# Recognition of a caspase-8 death effector domain by a nanobody

A helical protein surface that mixes aromatic and aliphatic side chains with charged ones sets a binder two tasks. It must cover the nonpolar groups, which are favorable to bury, while giving the polar groups either a partner or continued access to water. Here that surface belongs to a death effector domain (DED) of rat caspase-8, and the binder is a nanobody.

Target sequence: DFHSCLYDIAERLGNEELAALKFLCLDHIPQKKQESINDVLVLFQRLQEEGMLEEDNLSFLKELLFHISRRDLLSRVLK

Starting nanobody: DVQLVESGGGLVQPGGSLRLSCAASGFTLSLFATGWFRQAPGKEREFIGSIGRLVKKAFYAVSEKGRFTISRDNSKNTLYLQMNSLRPEDTAVYYCAAVDFDDEDFEYKYWGQGTLVTVSS

Computed backbone of the complex, before any changes:
Amino acid sequence: DFHSCLYDIAERLGNEELAALKFLCLDHIPQKKQESINDVLVLFQRLQEEGMLEEDNLSFLKELLFHISRRDLLSRVLK
Amino acid sequence: DVQLVESGGGLVQPGGSLRLSCAASGFTLSLFATGWFRQAPGKEREFIGSIGRLVKKAFYAVSEKGRFTISRDNSKNTLYLQMNSLRPEDTAVYYCAAVDFDDEDFEYKYWGQGTLVTVSS
């Protein structure tokens, strides 16, 4: 399901990739609000709260993965 | 017809700066993810950085060490690469490229013909 998919993707992303993702998300999650984001799953939760990540709207996540050179994970997102 | 045309290349001394342009025609550049690549003689094409459709922050390859800046001017349908502190090893043909995320294969599909940058004293 959707949550298992997010968990699976998060397991494959490390701290360097988390830092890159947080930088790329600054337009949606300001630096002040990023202070509590220490984990990819928390980042995904915040994107869901901002309306940027839903079961029916995966475009932003796909672009994020593309830009950090993790196109290998796109097949796990594509439906 | 979809077309990307790079310009602004030339001869520059070490330590100098150069701004490359990539003019798009036949499509709206801001609706695509776009990036810059380069290829030095005898080497494989190298990714420099990209800027997205939805992800608007530019992402850079670590090897650039903050010397390069990617920007986009939507009113001119043009992508830019500002290169500072140029070194002889930056000598290469520079290409811009675009990805149509509607294609689902997420590959750089559209390429310019390149512009040559030579860094030499």

All structures and binding effects are computed rather than measured, and they may be mistaken. Residues are numbered sequentially along each chain, without an antibody numbering scheme. The starting nanobody, which cannot be placed on the target with confidence, is the first running best.

## Design 1: A58P

For A58P, the predicted outcome is a slight gain of affinity. The nanobody now adopts a defined pose, in which its CDR2 residue P58 only grazes target F23 and L24. So little contact does not explain the gain, although proline may help by restricting the backbone. The edit is carried forward.

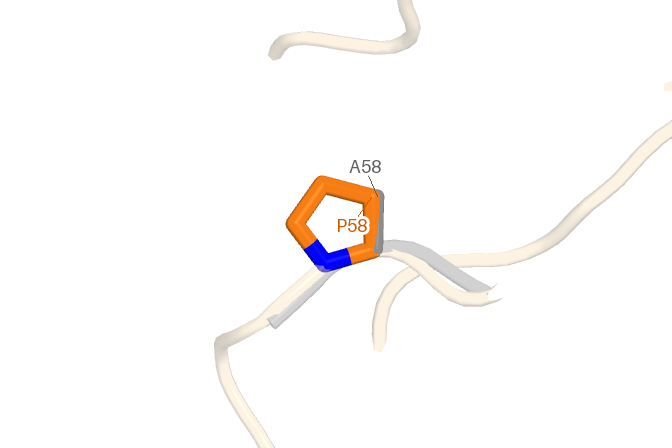
A58P, with the old side chain gray and the new one orange; target residues, blue in close-ups, are too distant to appear here. Each close-up shows one of several predicted models, with close polar atoms joined by dashes; only those that persist from model to model count as bonds in the text.

## Design 2: F101Y and Y108T

With F101Y and Y108T, the nanobody is predicted to grip the target less well. In the running best, these CDR3 residues both meet the target, F101 lying against E63 and Y108 against F66. After the edits, no reliable pose remains. Threonine gives up an aromatic contact, and the hydroxyl added at 101 may be costly to bury, but the effects cannot be separated. Neither edit is kept.

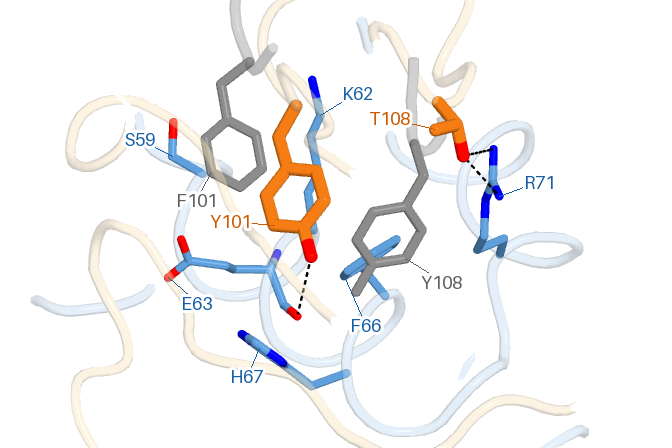
F101Y and Y108T, with target S59, K62, E63, F66, H67 and R71.

## Design 3: A33V and K57T

The variant carrying A33V and K57T is modelled as an improved binder. In CDR1, A33 only brushes target F66 and H67, whereas the larger V33 rests against E63 and F66. In CDR2, K57 lies along target F23, L26 and D27, while T57 contacts F23 and L24 and hydrogen-bonds to D27.

CDR3 also adjusts: binder F101 gains target K62, and binder F106 leaves K62 for L78. Better filling by valine is a plausible cause of the gain, though this design does not isolate it. Both edits enter the running best.

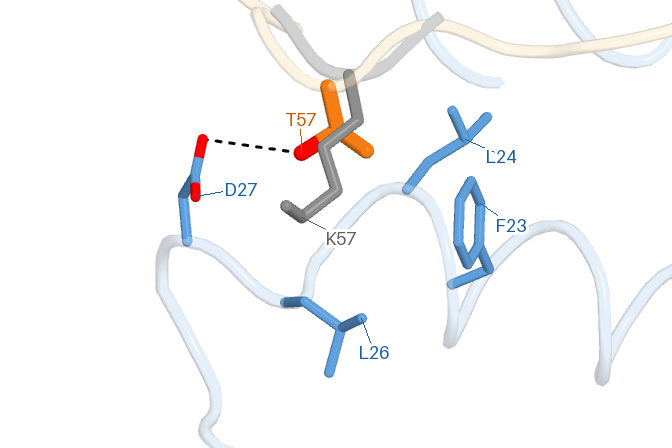
K57T, with target F23, L24, L26 and D27.

## Design 4: T34S and F101L

When T34S and F101L are introduced, predicted affinity rises. Position 34 in CDR1 makes no lasting target contact with either side chain. L101 retains the phenylalanine's contacts with target E63 and F66 but gives up K62. Binder R53 also loses its salt bridge to E63, and binder F106 its contact with F66.

These losses do not account for an improvement. Leucine may fit more easily, or serine may alter the nanobody's internal packing. Both edits are kept.

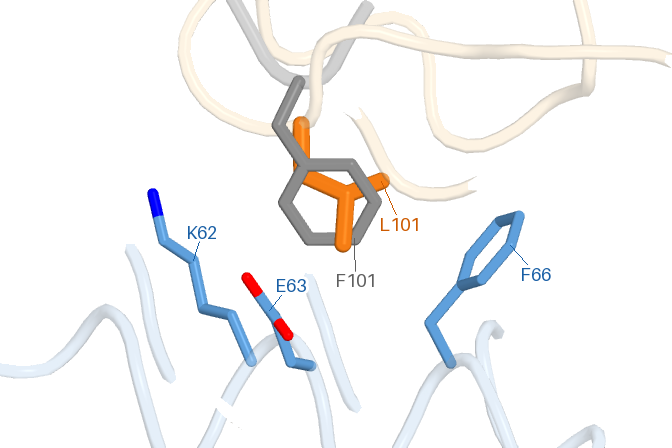
F101L, with target K62, E63 and F66.

## Design 5: D102Y

D102Y seems to matter little for predicted binding. In CDR3, D102 forms a salt bridge with target K62, whereas tyrosine merely skims S59. Elsewhere, binder V33 gains contact with target H67, and binder F106 with target R71. These may compensate, or the ion pair may be worth little, as is common where water competes for the charges. The running best retains D102.

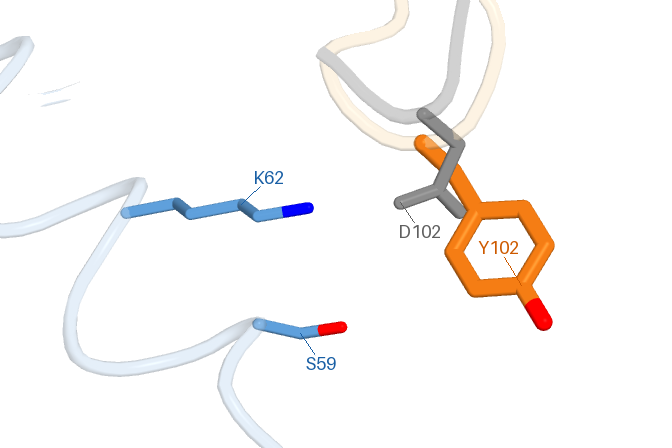
D102Y, with target S59 and K62.

## Design 6: V55R

With V55R present, the nanobody's hold is expected to loosen greatly. V55 in CDR2 nestles among target L24, F60, E63, L64 and H67, and its backbone hydrogen-bonds to E63. The arginine variant has no dependable pose. A long, charged side chain probably cannot fit this largely nonpolar recess, and displacing the loop would also disturb the backbone bond. V55 stays.

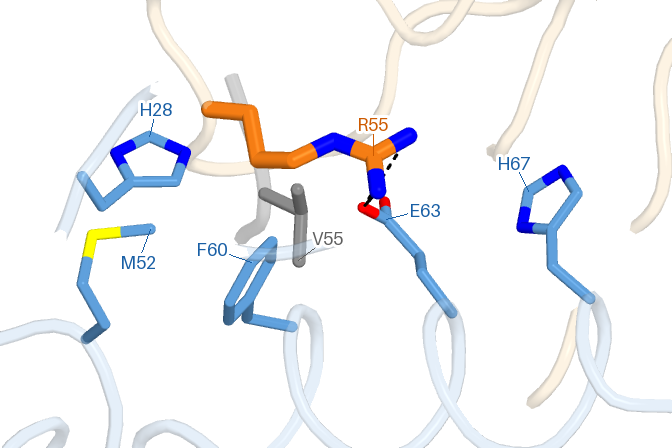
V55R, with the old binder laid onto the new pose, beside target H28, M52, F60, E63 and H67.

## Design 7: L31D and P58A

For L31D with P58A, the prediction is essentially unchanged affinity. Neither leucine nor aspartate at CDR1 position 31 engages the target steadily. A58 grazes target F23 and L24 just as proline does, and binder V33 gains target H67. The pose survives without proline, which suggests that its earlier small benefit is not essential in this setting. The running best keeps L31 and P58.

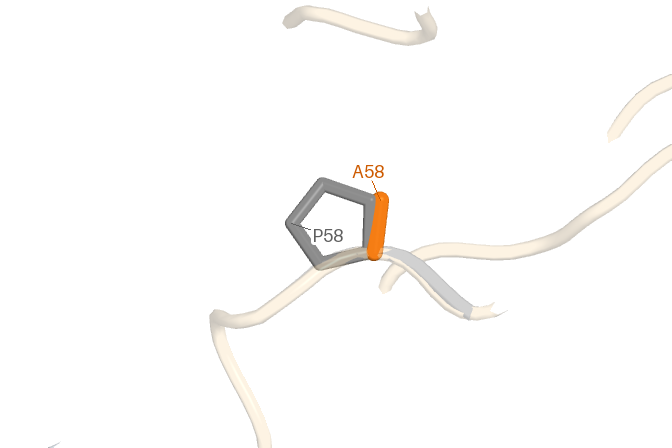
P58A, with no target residue near enough to be drawn.

## Design 8: V33M and E107W

With V33M and E107W, the modelled grip is slightly weaker. M33 keeps valine's contacts with target E63 and F66 and also reaches H67. In CDR3, W107 lies against target R71, replacing the salt bridge made by E107, while binder F106 loses target L78. The larger side chains may crowd the loops, or the lost charge pair may count, but neither edit can be singled out. Both are dropped.

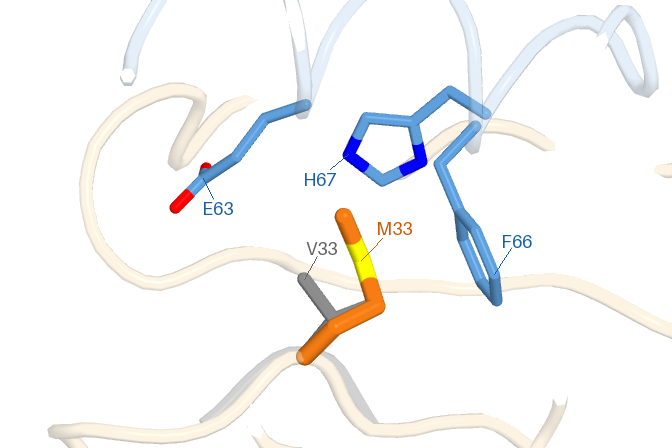
V33M, with target E63, F66 and H67.

## Design 9: E107Y

The E107Y variant is computed to be an equivalent binder. The salt bridge to target R71 disappears again, and tyrosine makes only glancing contact with F66 and R71. Binder F106 meanwhile settles against R71. The ion pair therefore appears dispensable, and its loss alone is unlikely to explain design 8. The running best is unchanged.

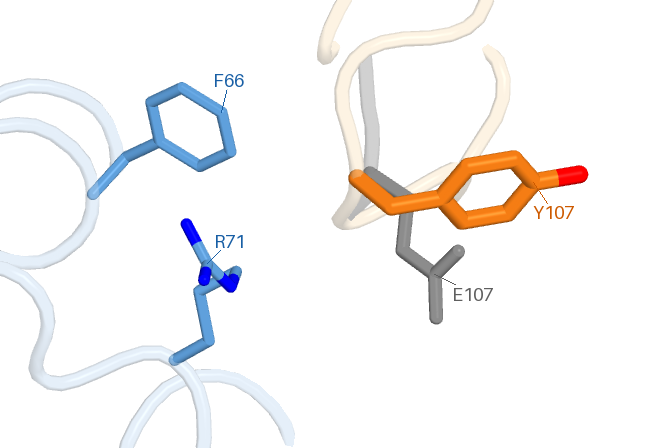
E107Y, with target F66 and R71.

## Design 10: T57K

When T57K restores the original lysine, predicted affinity holds. In the running best, T57 contacts target F23 and hydrogen-bonds to D27. Lysine stretches along F23, L26 and D27 and forms a salt bridge with D27. The cost of ordering and desolvating it may cancel the added contact. This near equivalence points to A33V as the likelier source of the gain in design 3, although the background has since changed. T57 stays.

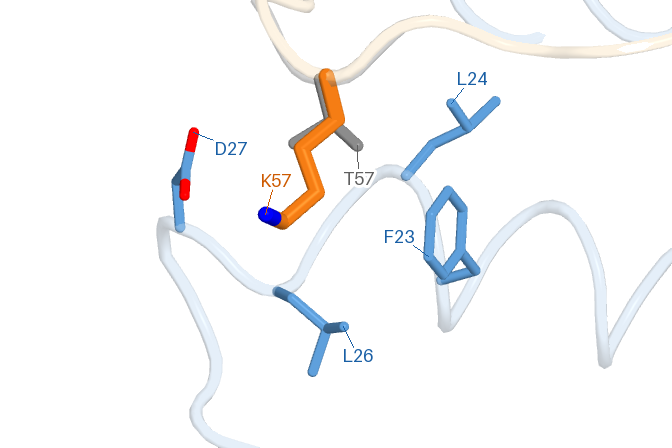
T57K, with target F23, L24, L26 and D27.

## Design 11: F106Y

F106Y appears neutral for modelled binding. Both residues make a backbone hydrogen bond to target R71 and rest against L74, but tyrosine lacks the contact with L78. The added hydroxyl finds no evident partner, as might be expected beside leucines. The edit is not adopted.

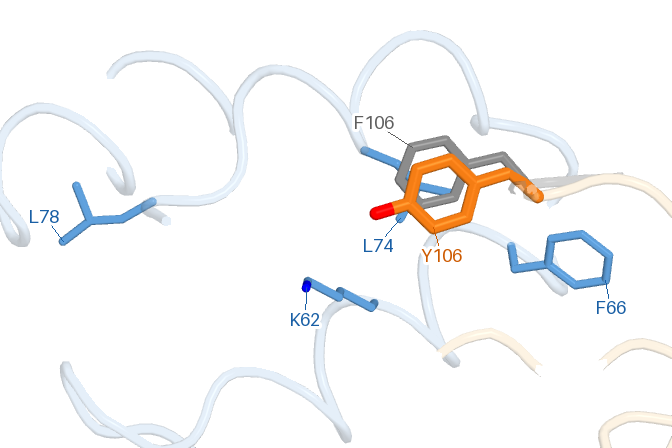
F106Y, with target K62, F66, L74 and L78.

## Design 12: E104G

With E104G in place, the hold on the target is expected to tighten slightly. Neither residue at this CDR3 position has a persistent target contact, so direct interactions offer no explanation. Glycine may let the loop turn more comfortably, or removing a charge may ease repulsion within an acidic stretch. The edit joins the running best.

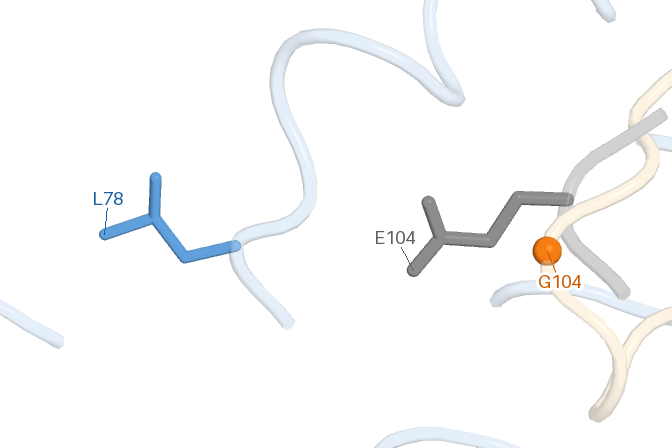
E104G, with target L78.

## Design 13: L54I and F106Y

For L54I with F106Y, the predicted outcome is a loss of affinity. In CDR2, isoleucine preserves leucine's contacts with target S59, F60 and E63, including the backbone hydrogen bond to E63. Binder F106, which now lies against target L74 and S75, gives way to a tyrosine touching L74 and L78.

The contacts reveal no clear defect. Because F106Y alone is neutral in design 11, suspicion falls on isoleucine, whose branch close to the backbone may strain the loop. However, tyrosine could behave differently now that G104 is present. Neither edit is kept.

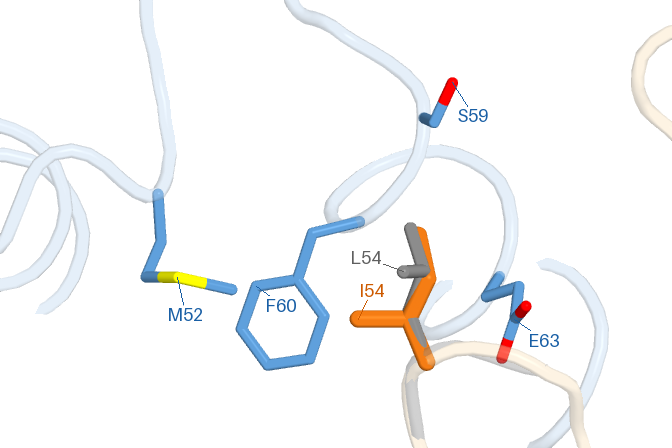
L54I, with target M52, S59, F60 and E63.

## Design 14: L54Y

With L54Y, the nanobody is predicted to grip about as well as before. Tyrosine meets the same target residues as leucine, S59, F60 and E63, and keeps the backbone bond to E63. The position seems to have room for a ring, so any penalty from isoleucine more likely reflects shape than size. L54 is retained.

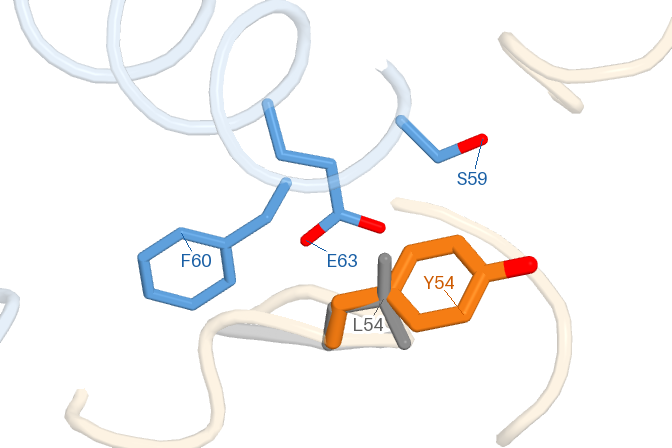
L54Y, with target S59, F60 and E63.

## The resulting complex

The overall best is design 12, which carries A33V, T34S, K57T, A58P, F101L and E104G. It is predicted to bind far better than the starting nanobody, although confidence in its interface is only moderate.

Final nanobody: DVQLVESGGGLVQPGGSLRLSCAASGFTLSLFVSGWFRQAPGKEREFIGSIGRLVKTPFYAVSEKGRFTISRDNSKNTLYLQMNSLRPEDTAVYYCAAVDLDDGDFEYKYWGQGTLVTVSS

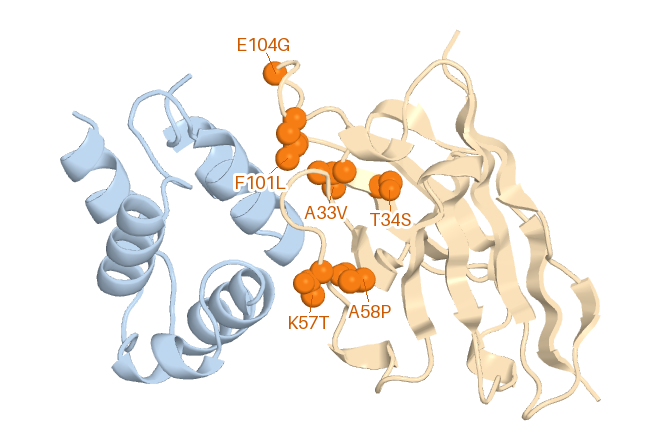
The whole final complex, with the target pale blue, the binder pale orange and side chains that differ from the start as orange spheres.

## What this target wants

The predictions favor nonpolar side chains arranged around a polar anchor, target E63, which forms backbone hydrogen bonds with binder R53, L54 and V55. A compact hydrophobic residue suits binder position 55, in the recess lined by target L24, F60 and L64, while position 54 accepts leucine or tyrosine. Binder F59 covers target A20, L24, H67 and I68, and binder S50 hydrogen-bonds to H67, although neither position is tested.

Target F66 is a second center, contacted by binder V33, V99, L101 and Y108. The favored designs have medium-sized aliphatic residues at 33 and 101 and retain the ring at 108, though this evidence comes from paired edits. An aromatic residue at binder position 106 extends the interface to target L74.

Salt bridges to target D27, K62 and R71 bring no clear predicted advantage, leaving some freedom at binder positions 57, 102 and 107. Proline at 58 and glycine at 104 offer at most small, probably indirect gains. The predictions argue most strongly against arginine at 55, plainly against F101Y with Y108T and L54I with F106Y, and mildly against enlarging 33 and 107 together.